Student: The target is the ATP-binding protein of a bacterial ABC transporter: MKAVPPASRKERSAVIQARDLGAGYGPRAVLAKLSFDLPWRRASVVLGPGGSGKSTLLRALVNDRLGDGADFWVRGQLTLPVSAQAVVPQGRPAESRTLGELLGPDARQTLESVWACAPAAAVRLDRLRERPVALLPEGLWRLALLTVAIANKAPLVLLDEPEVGLSGDGVRWLARRLLMLRAERTVVLVTQHLPLARMVADHVLLLDEGMLVDQAPPRHFFDEPELRRHTC

The starting binder is a nanobody, numbered sequentially like the target: QVQLQESGGGLVQAGGSLRLSCAASGSLQSINVMGWYRQAPGKQRELVAAIKSSGSTEYANSVKGRFTISRDNAANTVYLQMNSLKPEDTAVYYCNVRDNLPGGLYINYWGQGTQVTVSS

The two are predicted to dock like this:
């Protein structure tokens, strides 16, 4: 895996590149030989049924081999031209700190900046910033986590099913924020939520049983959603 | 927001020793794992050694017994003592820091790398 920017000399289309990428746990191979390119400052969406290897692909992309896996391994070539990646995993946190504590002394300004394209989210989270994150209403703790991830300004943001548990309004706020984010950063989104994928994807990978079945622009997989060009 | 300062690389004869260090500074929430990866020309980046805040360590088989990883939690600094160096250890060595954030969030940070060259 290489962290050197690939195209500083002629273009800013630096890309996550995988060649014959395999990954698994001990003797169990989960990803076969995957080869793909993911574009710079675009949102790439990984689609596939449950058990297709989507979360394992995300884990391989962050090179998460340390300390928490039962024999996790990665093979093949993977080039990541970034110095940092933020990972937004799934699941309600066991987090006793408040959103205000996690964002620091400029929490209101941070919320307003992060959620400029969906001001209702900023107002809602600001009013709750002194509550422990674990005690925020369902859905809102997820937007709070996303706020913290975005505030850390990593050039690559990877999200594992961030829509799970969100209300319809929450998913719309998430989609608007991801549309803004993909213009600023490189985004990789693992999801089974087709409406969200249709709204935000610039590129699609289709996984099935650990194999890359197809990769194409979203037009190949969906009609272009009305909001896809809408920028916050 | 996080800066990694790597040092200690260089040219050394086979059989020699080097000590790498990497200090993490900036707005960190919780450093859980620190480690070293290396990448030789034409090869992919591979894990060399990692150490958790608990002191638990992991090593690549190719360096076990020759390299020792350690950390100073108070200084957020990780060290790699490389003994009995071989030409095969020639690579750019990268510091890696995992900063754990709330809700299972984490950010991996990578250093810019330091060259280690082992001559015959």
């Amino acid at each position: 895996m290489k962290a050197v920017p690939p195209a500083s000399r002629k273009e800013r289309s630096a890309v996550i590149q995988a060649r014959d990428l395999g990954a698994g746990y001990g003797p169990r191979a989960v990803l076969a030989k995957l080869s793909f390119d993911l574009p710079w400052r675009r949102a790439s969406v990984v689609l596939g049924p449950g058990g297709s290897g989507k979360s394992t692909l995300l884990r391989a992309l962050v090179n998460d081999r340390l300390g928490d896996g039962a024999d996790f391994w990665v093979r093949g070539q993977l080039t990541l031209p970034v110095s940092a990646q933020a990972v937004v995993p799934q699941g309600r946190p066991a987090e006793s700190r408040t959103l205000g504590e996690l964002l620091g002394p400029d929490a209101r300004q941070t919320l307003e900046s992060v959620w400029a394209c969906a001001p209702a989210a900023a107002v809602r989270l600001d009013r709750l910033r002194e509550r422990p994150v674990a005690l925020l209403p369902e859905g809102l703790w997820r937007l709070a986590l996303l706020t913290v991830a975005i505030a850390n300004k990593a050039p690559l943001v990877l999200l594992d099913e961030p829509e799970v548990g969100l209300s319809g309004d929450g998913v719309r706020w998430l989609a608007r924020r991801l549309l803004m984010l993909r213009a600023e950063r490189t985004v990789v989104l693992v999801t089974q939520h087709l409406p969200l994928a249709r709204m935000v994807a610039d590129h699609v990978l289709l996984l099935d049983e650990g194999m890359l079945v197809d990769q194409a622009p979203p037009r190949h997989f969906f009609d272009e959603p009305e909001l896809r060009r809408h920028t916050c | 927001q996080v800066q990694l300062q790597e040092s200690g690389g260089g040219l050394v004869q086979a059989g020699g020793s080097l000590r790498l260090s990497c200090a993490a500074s900036g707005s960190l929430q919780s450093i859980n794992v620190m480690g070293w990866y290396r990448q030789a020309p034409g090869k992919q980046r591979e894990l060399v050694a990692a150490i958790k805040s608990s002191g638990s360590t992991e090593y690549a088989n190719s360096v076990k017994g020759r390299f020792t990883i350690s950390r100073d939690n108070a200084a957020n600094t990780v060290y790699l003592q490389m003994n009995s160096l071989k030409p095969e250890d020639t690579a750019v060595y990268y510091c890696n820091v995992r900063d754990n954030l709330p809700g299972g969030l984490y950010i991996n940070y990578w250093g810019q790398g330091t060259q280690v060259t082992v001559s015959s």

Where does it sit?

Tutor: Every structure and binding effect here is predicted, not measured. The nanobody's CDR3 pairs backbones with the target's strand around Q85 and V87, and reaches target helix residues L145 and V148. Its framework, CDR1 and CDR2 gather around target loop residue L66.

Student: The first mutant makes K52N and G103R in the binder. CDR2's K52 grazes target G67, and CDR3's G103 brushes target P89, G91, P93 and L145. What happens?

Tutor: It underperforms badly in silico, with no reliable pose. Arginine may be too bulky for glycine's spot, though either change could be responsible.

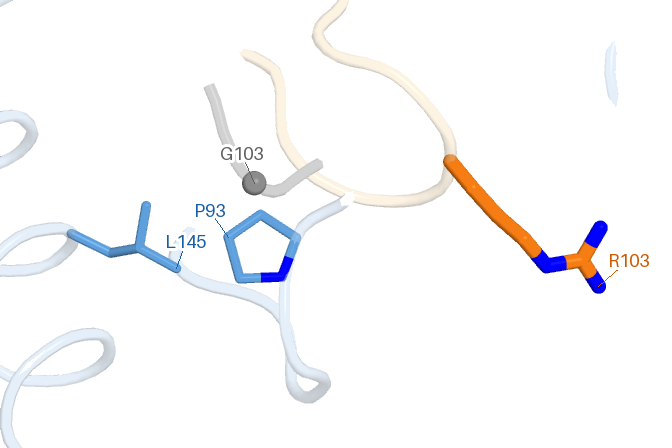
G103R is overlaid on the earlier pose near target P93 and L145, with the old side chain gray, the new one orange and target residues blue. The close-ups each come from a single predicted structure, whose polar contacts are dashed; a bond that most other predictions lack is treated as absent in the text.

Student: What about Q29V with Y106R? CDR1's Q29 hydrogen-bonds to target R97. CDR3's Y106 hydrogen-bonds to target D64, and both packs and pairs backbones with target V87.

Tutor: The pair is predicted to diminish binding, and its placement is uncertain. Valine cannot make glutamine's hydrogen bond, and arginine probably covers target V87 less well than a ring.

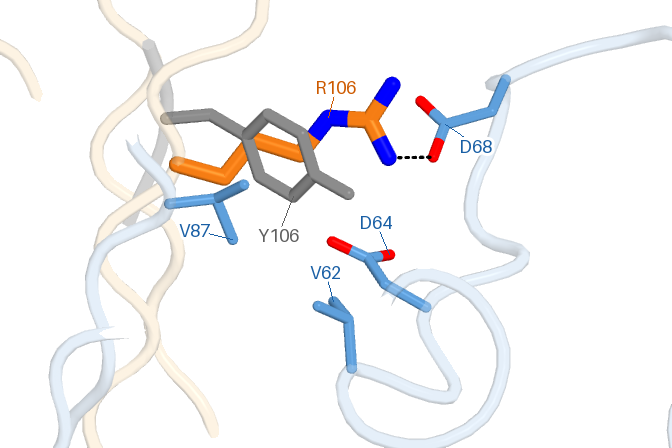
Y106R is shown with target V62, D64 and V87.

Student: And I107P with Y109I in CDR3? I107 rests against target A86 and N152, and Y109 against target A84.

Tutor: This comes out far behind in the prediction, without a trustworthy pose. Proline lacks a backbone NH and restricts the chain, so it may distort the stretch that pairs with the target.

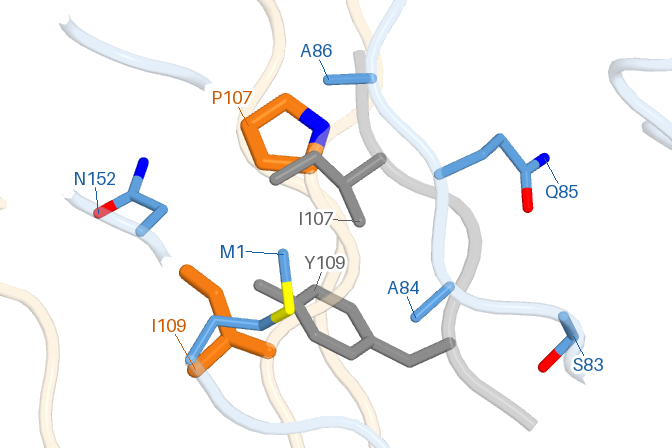
I107P and Y109I appear beside target A84, A86 and N152.

Student: How about L105F with Y109H? CDR3's L105 nestles among target V88, P89, L145 and V148, while Y109 lies on target A84.

Tutor: They are expected to reduce affinity sharply, and no dependable pose emerges. Both mutants replacing Y109 lose, which hints that its tyrosine matters, but neither isolates it.

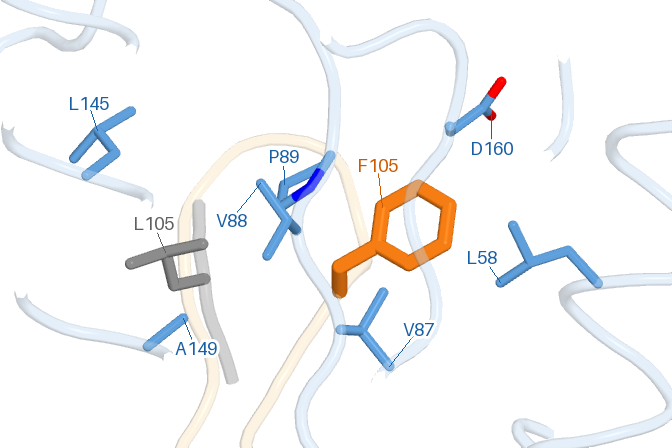
L105F is overlaid on the earlier pose among target V88, P89 and L145.

Student: What of I31N and L101F? CDR1's I31 has no lasting target contact, and CDR3's L101 skims target V148 and N152.

Tutor: This mutant outperforms by a wide margin in silico and becomes the baseline. F101 packs against target V148, while N31 makes no stable contact. Binder Y37 gains a hydrogen bond to target R65's backbone, and binder Y106 loses its bond to target D64. The larger hydrophobic ring plausibly helps, though N31 may contribute.

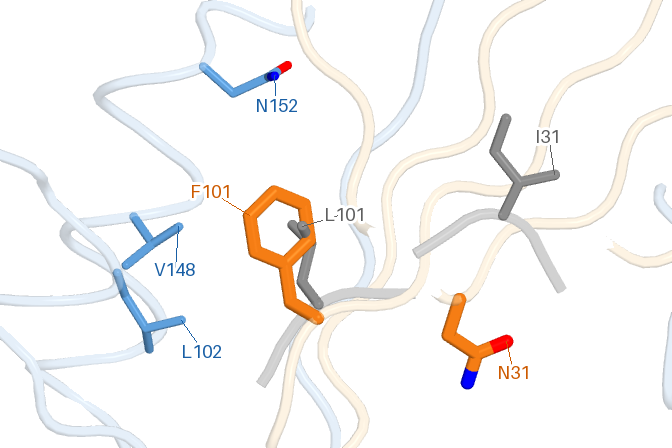
L101F and I31N are shown with target L102, V148 and N152.

Student: Next are R98Y and G104D in CDR3. R98 forms a salt bridge with target D64, and packs on target L66 while hydrogen-bonding to its backbone. G104 lightly touches target V87 and P89.

Tutor: They are predicted to diminish binding greatly. Y98 keeps only the packing on target L66, and D104 meets target P89. Losing a charge pair and putting an acid against a nonpolar ring could both cost.

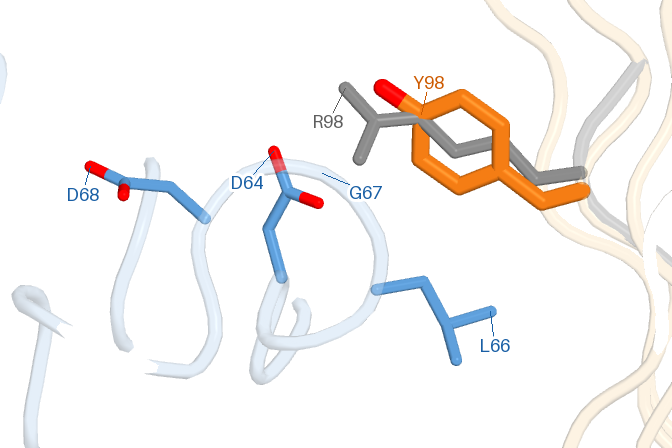
R98Y appears with target D64 and L66.

Student: And F101Y with L105W? F101 leans on target V148, and L105 on target V88, L145 and V148.

Tutor: These are expected to enhance affinity, and both carry forward. Y101 hydrogen-bonds to target N152, and W105 contacts target V88, V148, A149 and N152. Binder G103's backbone also bonds to target E95. The added hydroxyl and fuller coverage of a hydrophobic patch may each help.

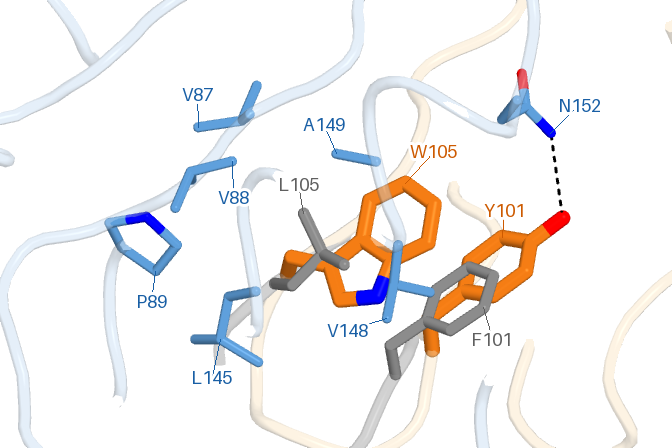
L105W and F101Y are shown with target V88, V148, A149 and N152.

Student: What about V33I with Y106R? CDR1's V33 touches target L66, and Y106 still packs and pairs with target V87.

Tutor: It lands far behind in the prediction, with no convincing pose. Y106R is common to two losing mutants, so I suspect the charge suits that spot poorly, despite target D64 nearby.

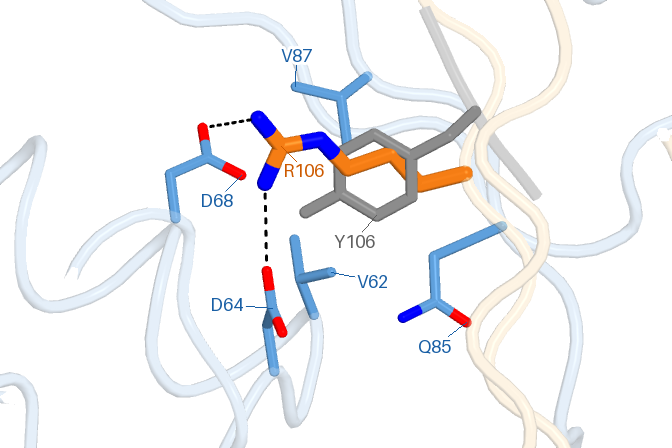
Y106R is drawn near target D64, Q85 and V87.

Student: And G103R with I107R? G103's backbone bonds to target E95, and I107 sits against target A86 and N152.

Tutor: The mutant heavily underperforms in silico and cannot be placed reliably. Long, charged side chains may fit neither glycine's small space nor isoleucine's packing site.

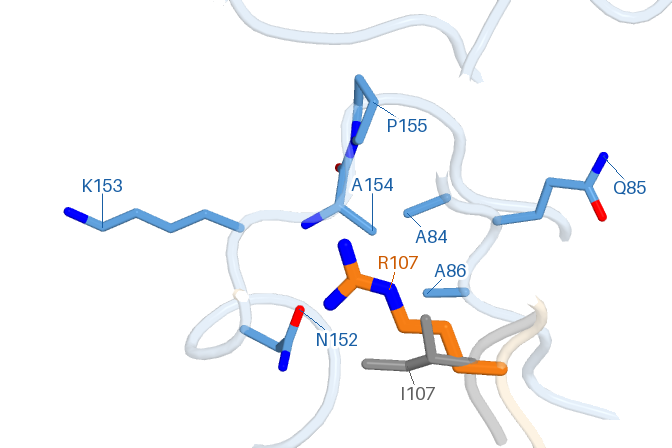
I107R is overlaid on the earlier pose near target A86, N152 and K153.

Student: How do Q29S and W105L fare? Q29 now has no persistent target contact, and W105 covers target V88, V148, A149 and N152.

Tutor: They are expected to reduce affinity substantially. S29 makes no lasting contact, and L105 touches target V88, L145 and V148. Binder Y101 loses its bond to target N152, and binder P102 leaves target L102. Leucine probably underfills the patch.

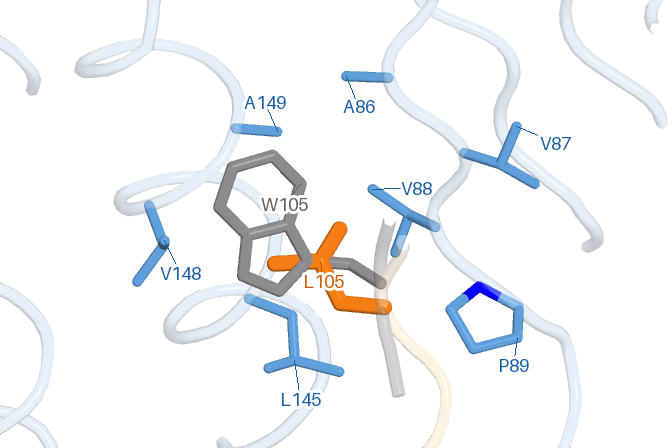
W105L is shown among target V88, L145, V148 and A149.

Student: What about S54G with W105F? CDR2's S54 has no regular target partner, while W105 has those same contacts.

Tutor: This is predicted to boost binding and becomes the baseline. G54 stays clear of the target, and F105 packs against target A86, V87, V88, V148 and A149. Binder Y101 trades its bond to target N152 for packing on target L102, and the backbones of binder N100 and Y101 bond to target R97. Phenylalanine seems to fit well between strand and helix, so the earlier L105F loss may reflect Y109H or the different baseline.

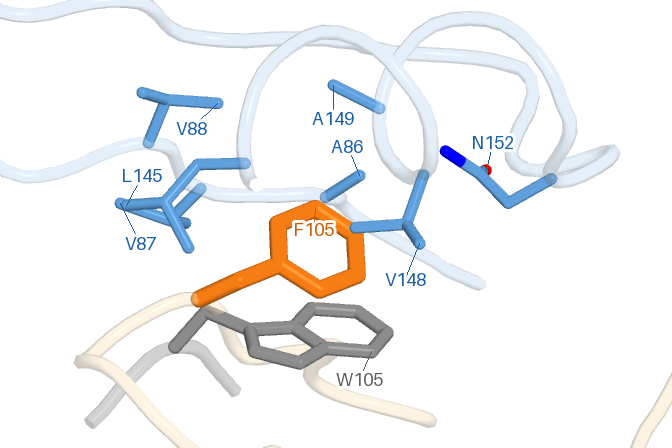
W105F appears with target A86, V87, V88, V148 and A149.

Student: And N31S with G103N? N31 grazes target R97, and G103's backbone now bonds to target W141.

Tutor: They come out well behind in the prediction. S31 has no stable contact, N103 rests on target P93, and both binder backbone bonds to target R97 disappear. As with arginine, a side chain at 103 may disturb a loop shape that needs glycine.

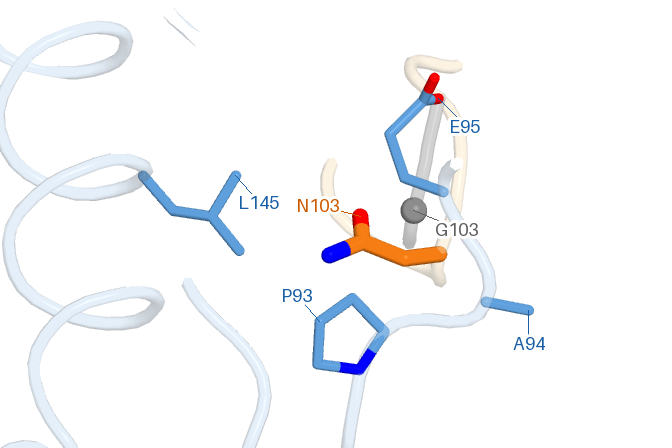
G103N is shown near target P93, E95 and L145, with the old binder overlaid on the new pose.

Student: What of Y101G and I107W? Y101 packs on target L102 and bonds through its backbone to target R97. I107 contacts target A86 and N152.

Tutor: The predicted effect is to diminish binding markedly. The pose moves, G101 loses steady contact, and W107 reaches target A86, V148 and A149. Removing one ring and inserting a bulkier one elsewhere may unseat CDR3.

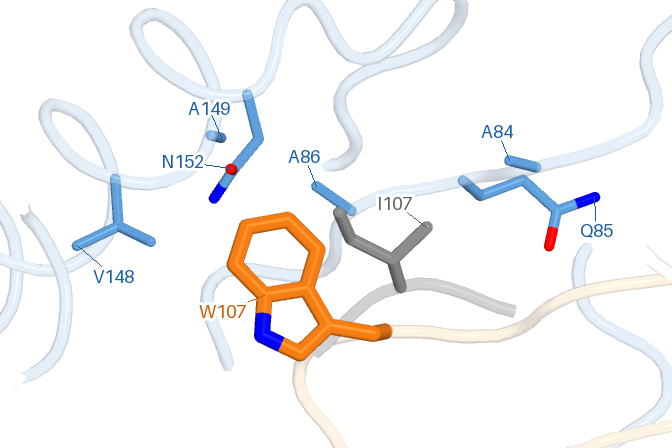
I107W is drawn with target A86, V148, A149 and N152.

Student: How about E58I with Y106M? CDR2's E58 brushes target G67, and Y106 packs and pairs with target V87.

Tutor: This mutant underperforms considerably in silico. I58 only skims target L66, while M106 keeps both interactions with target V87 and adds target V62. Binder N100 and Y101 lose their bonds to target R97, but the local contacts don't explain so large a drop.

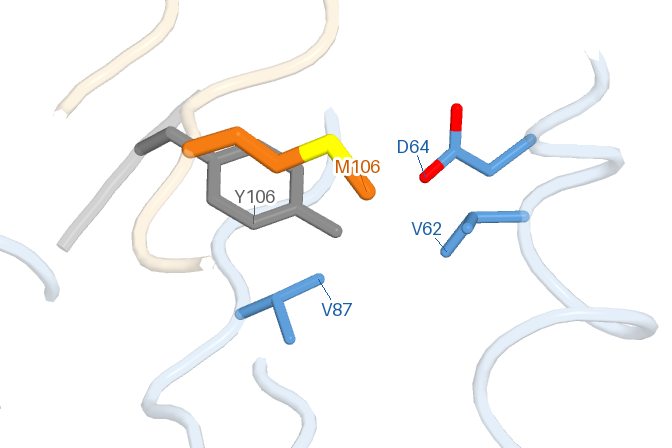
Y106M appears beside target V62, D64 and V87.

Student: And Y101L with F105L? Y101 engages target R97 and L102, and F105 spans target A86 to V88, V148 and A149.

Tutor: Restoring both leucines is expected to reduce affinity greatly. L101 merely grazes target V148 and N152, and L105 lets go of target A86 and V87. The rings likely fill space that leucines cannot.

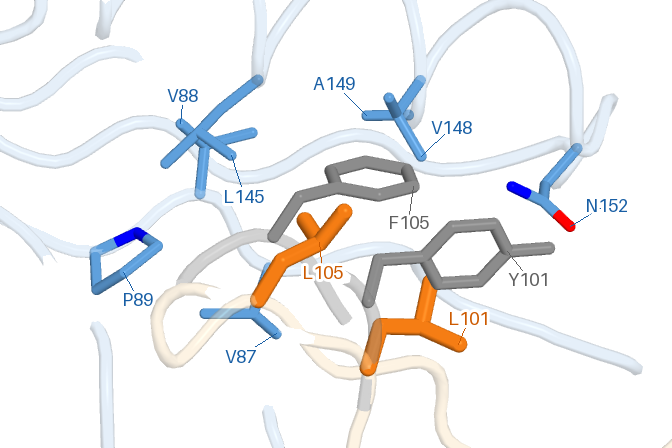
F105L and Y101L are shown with target V87, V88, V148 and N152.

Student: What about E58D with R98W? E58 is just within reach of target G67, and R98 now only packs on target L66.

Tutor: They fall far behind in the prediction. D58 has no lasting contact, and W98 packs on target D64 and L66, but the pose shifts and binder Y101 leaves target R97 and L102. As with tyrosine, a neutral ring may suit the acidic neighbor less than arginine does.

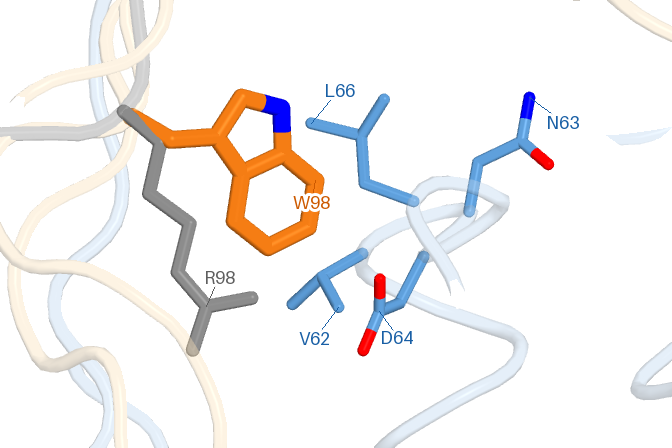
R98W is drawn with target D64 and L66.

Student: And P102Q with F105Y? CDR3's P102 packs against target E95, R97, E101 and L102, while F105 sits between the target's strand and helix.

Tutor: The pair is predicted to diminish binding severely. The binder repositions, with Q102 barely reaching target A94 and Y105 moving to target P89, P93 and L145. Proline's rigidity may shape the loop, and a hydroxyl may be unwelcome in the hydrophobic patch.

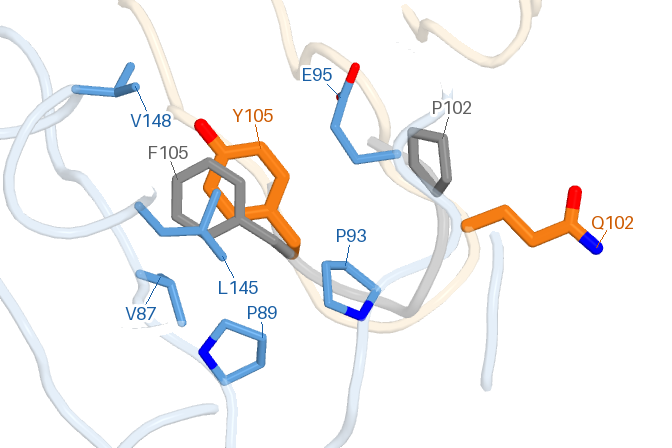
F105Y and P102Q are shown near target P89, P93, E95 and L145, with the old binder overlaid on the new pose.

Student: Which design is best overall?

Tutor: The baseline carrying I31N, S54G, L101Y and L105F comes out far ahead of the start, with a confidently predicted interface: QVQLQESGGGLVQAGGSLRLSCAASGSLQSNNVMGWYRQAPGKQRELVAAIKSGGSTEYANSVKGRFTISRDNAANTVYLQMNSLKPEDTAVYYCNVRDNYPGGFYINYWGQGTQVTVSS

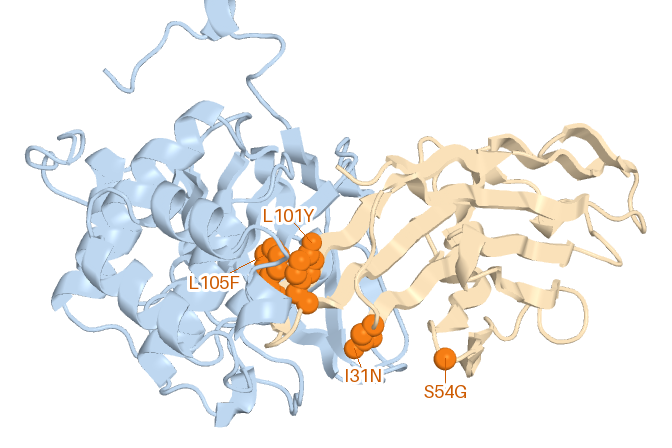
The final complex shows the target in pale blue, the binder in pale orange and side chains differing from the start as orange spheres.

Student: So what does this target want?

Tutor: The predictions favor a CDR3 whose Y106, N108 and adjoining framework W110 pair backbones with target V87, Q85 and S83. They favor aromatic binder residues at 105, best of all phenylalanine against target V88, V148 and A149, and at 101, where tyrosine meets target L102. Binder P102 and G103 appear to shape the loop beside target R97 and W141, I107 and Y109 pack along the target's strand, and V33, Y37 and R98 surround target L66.

In the binder, they disfavor side chains at 103, leucine or tyrosine at 105, rings at 98, replacing Y106 or Y109, and proline, charge or extra bulk at 107. Because every change comes paired with another, each single-position preference remains an inference.